The starting design is a 94-residue minibinder against the C-terminal domain of a GspB-type protein from a Burkholderiales bacterium.

Target sequence: MDPAPAPTPSSKVPTLAELPDDVRRSLPSLSVSGAMYSDSPANRMLLINNRVFHEGDQPVAGLVLEEIRLKSAVFRYRGTRYAVSY

Starting design: LRVTRELIVKELFAIDVEVPVPSEEGAEEVRREIEKTFSEMERLGKEIEDEKELSKRVHKLAPKMLIKYGEILERSGGSGFVFINIRRRNLNNQ

Backbone model:
Amino acid sequence: MDPAPAPTPSSKVPTLAELPDDVRRSLPSLSVSGAMYSDSPANRMLLINNRVFHEGDQPVAGLVLEEIRLKSAVFRYRGTRYAVSY
Amino acid sequence: LRVTRELIVKELFAIDVEVPVPSEEGAEEVRREIEKTFSEMERLGKEIEDEKELSKRVHKLAPKMLIKYGEILERSGGSGFVFINIRRRNLNNQ
Repeated sequence: MDPAPAPTPSSKVPTLAELPDDVRRSLPSLSVSGAMYSDSPANRMLLINNRVFHEGDQPVAGLVLEEIRLKSAVFRYRGTRYAVSY
Repeated sequence: LRVTRELIVKELFAIDVEVPVPSEEGAEEVRREIEKTFSEMERLGKEIEDEKELSKRVHKLAPKMLIKYGEILERSGGSGFVFINIRRRNLNNQ
């Protein structure tokens, strides 16, 4: 039985809760406690572990903050993309 | 408790702030900090004619709000989420 193919970058991004349990448990633990959203991407930021990060930053080694949306953020860790809603 | 405030700057920008704070003392502190920053944004709107420069100055103040309100929330024992949204008002969608 073949493993499921990795999702493409243009696919719908699963929420943290929609990830399989084994995948979700492999993710680093983050405390996302705030967001500033703006129409200007350069001004978007998250408060993660009491520090400010922008799109493209790595709050933890190997974890990329890919996109900040109005009510969610997209992360990528070791090829897995997922969304955190707020 | 949930502190929610909105400011309209020069009819160009809307700044929305939402901070869930578990204590009355924390909520009052957040309200005071919001008012300080909103007052500064209003002053900037009166002093700065250039729309791009005003946008830069307003955006520069909002990250300070995020950090400050996050500190108050943490100090108050809260685990909520500080939300700030800066959006350009589009008068065609009044």

The binder's third strand pairs with the target's backbone at Ser33, Ala35 and Tyr37, while its second helix lies across target Met36, Met45, Leu47 and Val52. All structures and effects on binding here are a model's predictions, not measurements. Each variant is made from the baseline, the best design so far, and compared with it. Mutations are always in the binder.

## Variant 1

What follows from Ile67→Met, Phe81→Tyr and Arg88→Ile? Ile67 touches target Val52, Phe81 rests on target Val32 through Ala35 and Tyr86, and Arg88 makes a backbone hydrogen bond to target Asp39.

Prediction: The combination is expected to reduce affinity greatly. Met67 keeps its contact and Ile88 shifts to target Met36 and Tyr37, but Tyr81 has no steady partner. Its hydroxyl may fit poorly in the largely nonpolar site, though the other mutations could contribute.

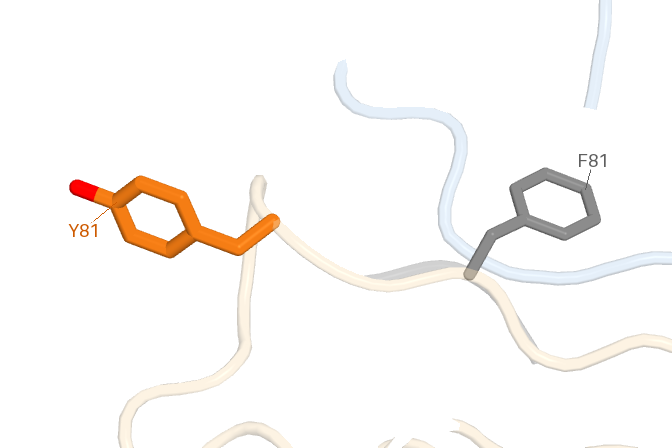
Phe81→Tyr, with the old binder laid onto the new pose and no target residue near enough to draw; close-ups show old side chains gray, new ones orange and target residues blue. Dashes in these pictures mark polar contacts in a single prediction; the description keeps to bonds found in a majority of the models.

## Variant 2

How do Ala62→Ile and Leu66→Ile fare? On the helix, Ala62 touches target Met36, and Leu66 covers target Gly34, Ala35, Met45 and Leu47.

Prediction: They are predicted to be strongly deleterious. Ile62 adds target Met45, but Ile66 loses it and Ala35, and the helix's hydrogen bonds to target Ser38 and Asn50 disappear. Side chains branched near the backbone may seat this helix badly.

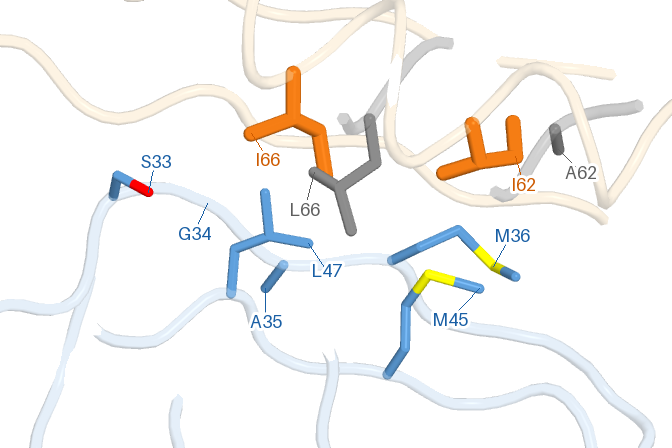
Ala62→Ile and Leu66→Ile with target Ser33 through Met36, Met45 and Leu47.

## Variant 3

What about Leu66→Val with Arg88→His? Leu66 lies against the target's strands, and Arg88 bonds to target Asp39.

Prediction: A large drop in affinity is expected. Val66 loses target Ala35, His88 only grazes Asp39, and the bond to target Asn50 breaks again. Like isoleucine, valine branches early, a plausible shared problem at position 66.

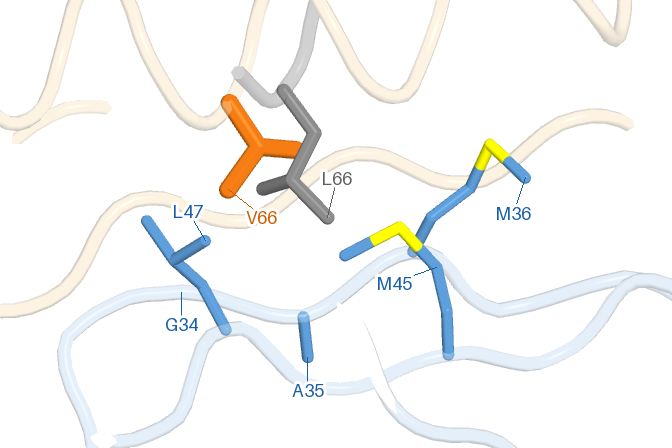
Leu66→Val with target Gly34 through Met36, Met45 and Leu47.

## Variant 4

What do Pro63→Lys and Tyr69→Leu do? Pro63 touches target Met36 and Met45; Tyr69 has no steady target contact.

Prediction: The pair is predicted to be beneficial and becomes the baseline. Lys63 lies against target Met45 and Val52, while Leu69 stays off the interface. Replacing proline may steady the helix by restoring a backbone hydrogen bond donor, but neither mutation is tested alone.

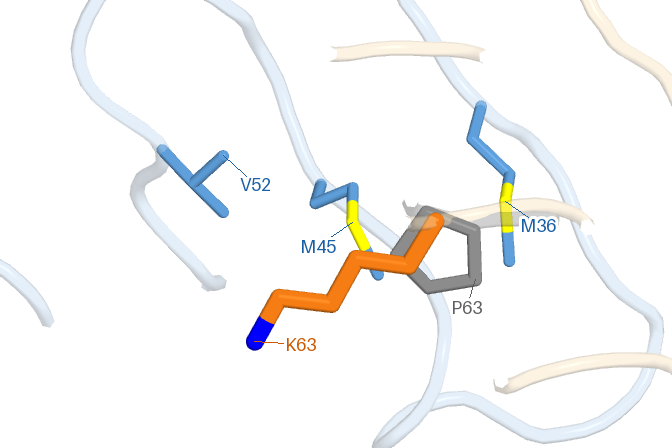
Pro63→Lys with target Met36, Met45 and Val52.

## Variant 5

What is the effect of Lys36→Arg and Arg75→Lys? Neither helical residue steadily touches the target.

Prediction: The swaps are predicted to be neutral, and the baseline stands. Both preserve charge and stay clear of the interface.

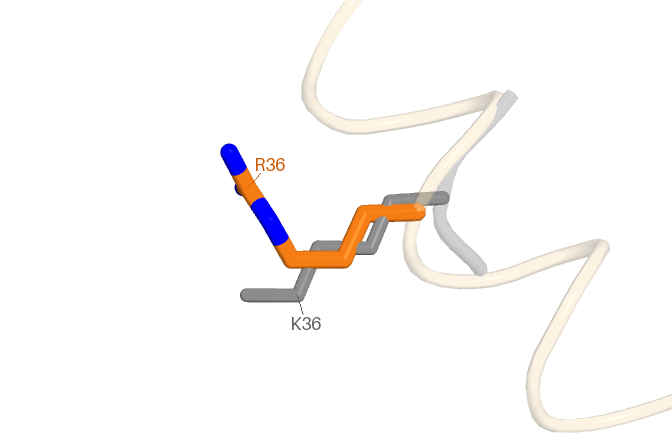
Lys36→Arg, with no target residue in range.

## Variant 6

How does the design respond to Pro22→Glu, Lys36→Arg and Lys60→Glu? All three sites lack steady target contacts.

Prediction: Affinity is expected to stay about level. No contacts form, so the added negative charge probably faces solvent.

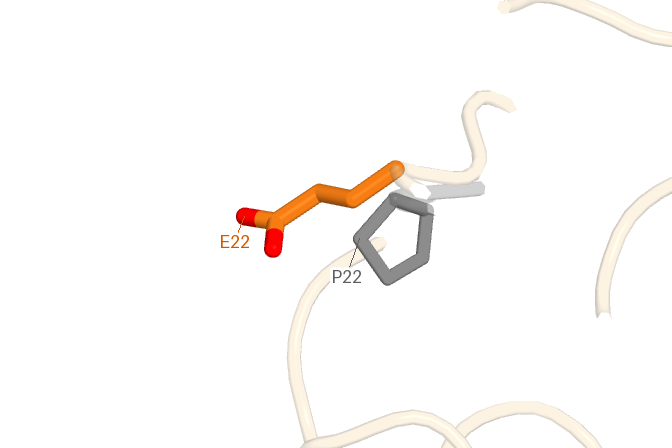
Pro22→Glu, with no target residue nearby.

## Variant 7

What happens with Ile84→Leu and Ile86→Tyr? Both isoleucines belong to the binder's paired strand and touch target Met36.

Prediction: These mutations are expected to hurt. The pairing survives, and the new tyrosine reaches target Ser38 and Asn43, but binder His59 and Arg88 lose their bonds to target Ser38 and Asp39. The ring may crowd its neighbors, or leucine may suit the strand less well.

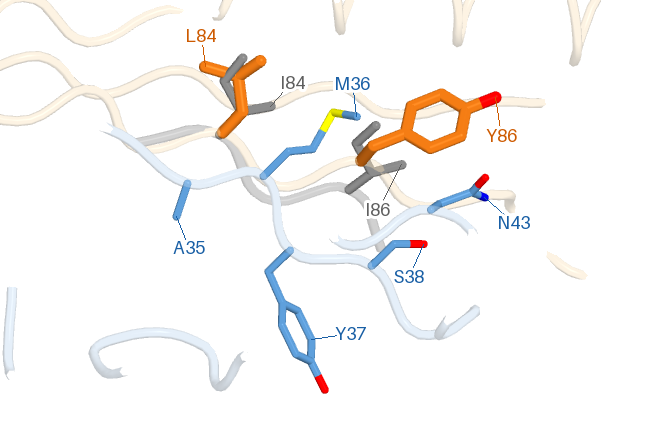
Ile84→Leu and Ile86→Tyr with target Ala35 through Ser38 and Asn43.

## Variant 8

Where do Asp16→Asn, Lys36→Arg and Ser79→Gly lead? None of these residues holds a target contact.

Prediction: The set is predicted to be neutral. The replacements also stay off the target, which likely explains it.

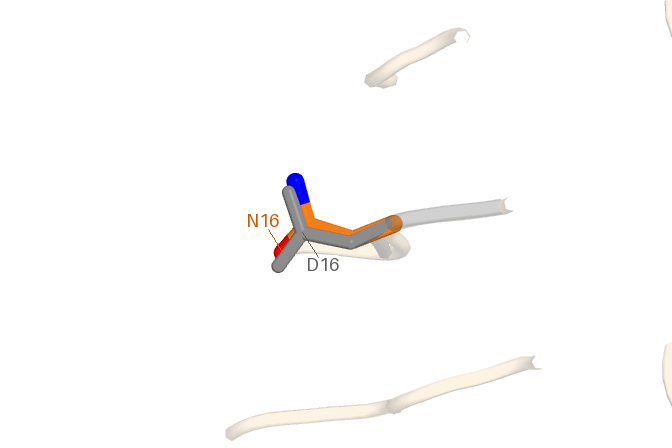
Asp16→Asn, with no target residue close enough to show.

## Variant 9

What comes of Pro22→Glu and Ser55→Glu? These loop and helix positions have no steady target partner.

Prediction: They are expected neither to help nor to hurt, and neither glutamate engages the target.

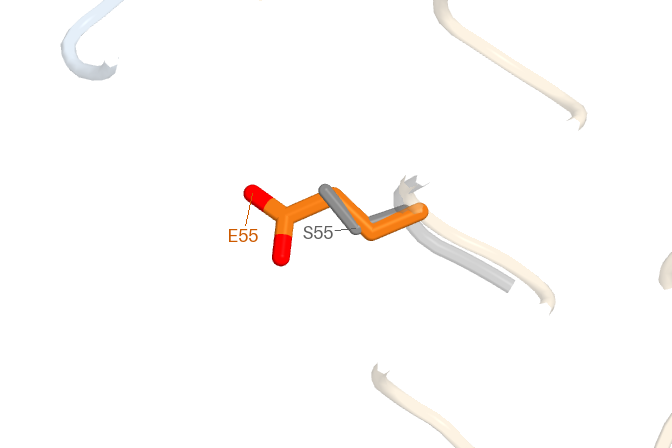
Ser55→Glu, with no target residue in view.

## Variant 10

How do Glu74→Lys and Asn85→Phe compare? Glu74 hydrogen-bonds to target Asn50, and Asn85 touches target Leu70.

Prediction: Little change in affinity is expected, so neither is kept. Lys74 only brushes Asn50, while Phe85 meets target Tyr37 as well as Leu70. The loss and gain may cancel, or both may be minor.

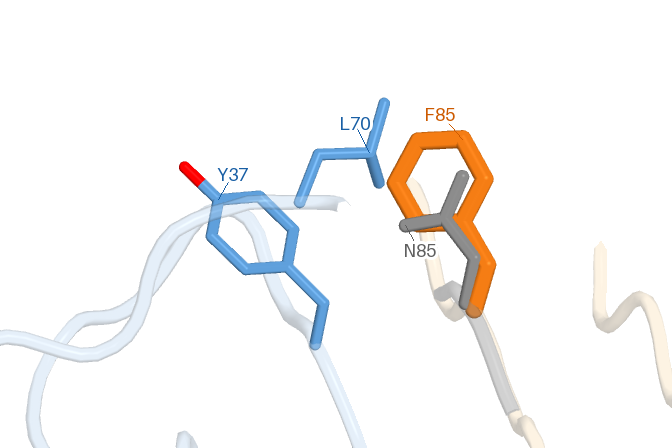
Asn85→Phe with target Tyr37 and Leu70.

## Variant 11

What results from Gly80→His and Val82→Phe? Gly80 grazes target Ser33, and Val82 pairs with the backbone of target Ser33 and Ala35.

Prediction: The variant is predicted to be deleterious. Phe82 keeps the pairing and presses on target Ser33, Gly34 and Leu47, while binder Leu66 loses Leu47. The ring may compete with the helix for space. His80 gains nothing and may restrict the loop.

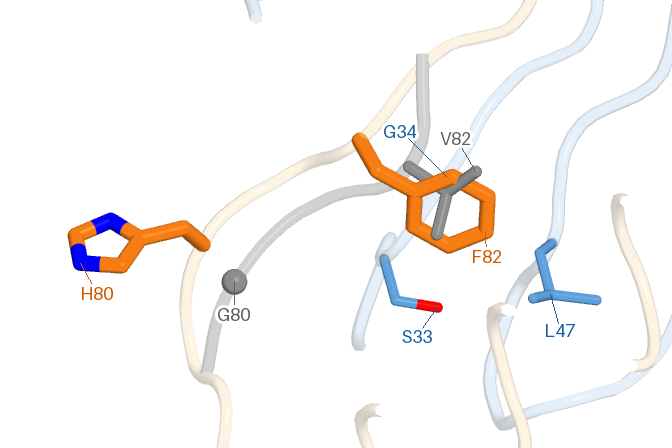
Gly80→His and Val82→Phe with target Ser33, Gly34 and Leu47.

## Variant 12

What do Leu66→Met, Phe81→Ile and Arg88→Asn bring? Leu66 touches target Gly34, Met45 and Leu47, Phe81 occupies the patch by target Val32 and Tyr86, and Arg88 bonds to target Asp39.

Prediction: Together they are predicted to be neutral and are not carried forward. Met66 adds target Ala35, Ile81 keeps its patch except for Ala35, and Asn88 retains the backbone bond. Unbranched methionine and nonpolar isoleucine seem adequate substitutes here.

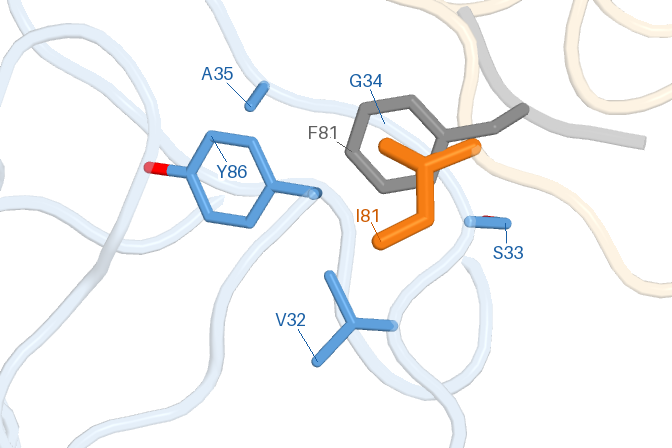
Phe81→Ile with target Val32 through Ala35 and Tyr86.

## Variant 13

What is the outcome of Pro20→Glu, Asp50→Ser and Arg75→Lys? None of these binder residues steadily contacts the target.

Prediction: The trio is expected to enhance affinity and becomes the baseline. The contacts do not explain why: the new residues make none, and Arg88 loses its bond to target Asp39. Removing a proline from the binder's second strand might favor its fold.

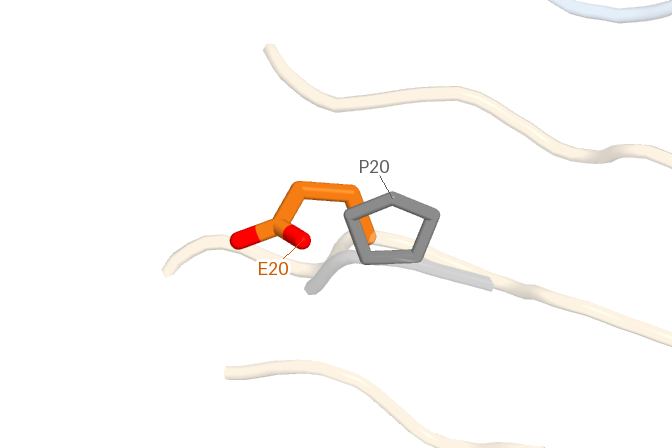
Pro20→Glu, with no target residue within reach.

## Variant 14

How do Phe81→Leu and Ile84→Ala play out? Phe81 spans target Val32 through Ala35 and Tyr86; Ile84 pairs with the target strand and touches its Met36.

Prediction: Reduced affinity is expected. Leu81 loses target Gly34 and Ala35. Ala84 keeps its contacts, but alanine buries less surface and favors strands less than isoleucine, so either mutation could be responsible.

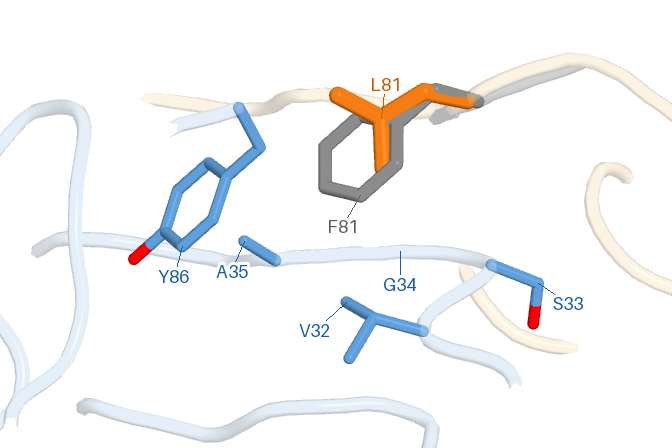
Phe81→Leu with target Val32 through Ala35 and Tyr86.

## Variant 15

What about Glu74→Ile, Phe81→Trp and Ile84→Asp? The original residues meet target Asn50, the Val32 patch and Met36, respectively.

Prediction: This set is expected to hurt severely. Ile74 touches Asn50 without a hydrogen bond, Trp81 merely skims target Ser33, and Asp84 stays paired but puts a charge beside Met36. Both an oversized ring and a partly buried charge are plausible causes.

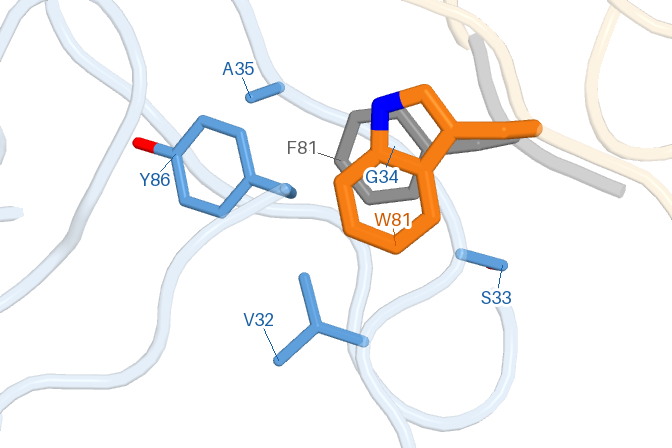
Phe81→Trp with target Val32 through Ala35 and Tyr86.

## Variant 16

What follows from Leu66→Phe and Asn85→Asp? Leu66 rests on target Gly34, Met45 and Leu47, while Asn85 now only grazes target Tyr37 and Leu70.

Prediction: The effect is predicted to be neutral, leaving the baseline in place. Phe66 spreads to target Ala35, Met36 and Leu46, and Asp85 touches Leu70. Losses may offset this: binder Glu18 gives up a salt bridge to target Lys71, and binder Ile86 leaves Met36.

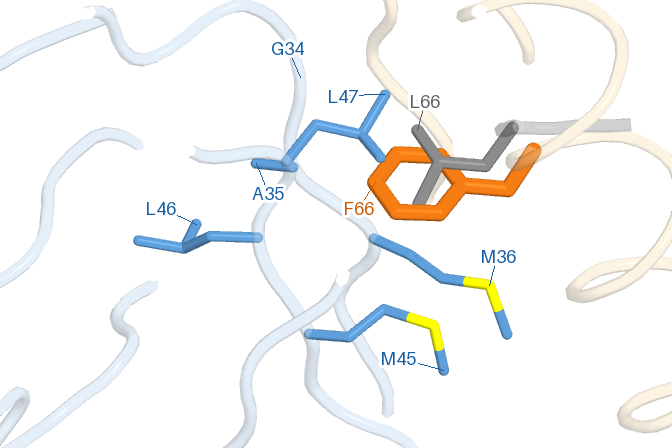
Leu66→Phe with target Gly34 through Met36 and Met45 through Leu47.

## Variant 17

How do Leu66→Gly, Phe81→Val and Phe83→Gln fare? Leu66 covers the area around target Leu47, Phe81 the Val32 patch, and Phe83 target Leu70 and Lys71.

Prediction: They are predicted to be deleterious. Gly66 scarcely reaches Leu47, Val81 loses target Ala35, and Gln83 moves to target Tyr86. Less buried nonpolar surface is the likely cost.

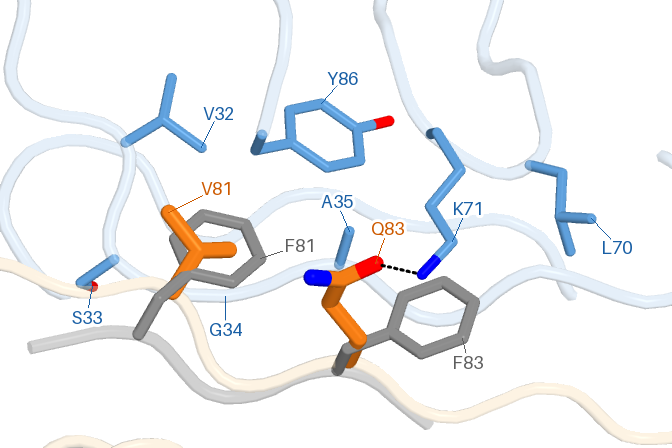
Phe81→Val and Phe83→Gln with target Val32 through Ala35, Leu70, Lys71 and Tyr86.

## What the target wants

The best design is variant 13, carrying Pro20→Glu, Asp50→Ser, Pro63→Lys, Tyr69→Leu and Arg75→Lys. It is predicted to bind far better than the start, with a confidently modelled interface.

Final design: LRVTRELIVKELFAIDVEVEVPSEEGAEEVRREIEKTFSEMERLGKEIESEKELSKRVHKLAKKMLIKLGEILEKSGGSGFVFINIRRRNLNNQ

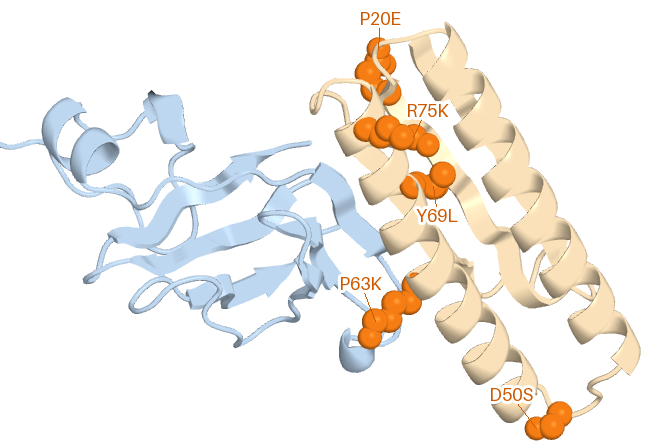
The final complex, with the target pale blue, the binder pale orange and the mutated side chains as orange spheres.

The predictions favor a binder strand paired with target Ser33, Ala35 and Tyr37, using valine at 82 and isoleucine at 84 and 86. Binder position 81 suits phenylalanine, or isoleucine, against target Val32 and Tyr86, and Phe83 covers target Leu70 and Lys71. On the helix, position 66 suits leucine, methionine or phenylalanine over target Gly34, Met45 and Leu47, flanked by a small Ala62 and a nonpolar Ile67. The polar bonds from binder Glu74 and Arg88 appear less important.

Because mutations come in groups, the cautions are inferences. The predictions disfavor tyrosine or tryptophan at binder position 81, early branching or glycine at 66, rings at 82 and 86, and a tiny or charged residue at 84. Both improvements remove a proline from a helix or strand, so a regular backbone may be worth more than added contacts.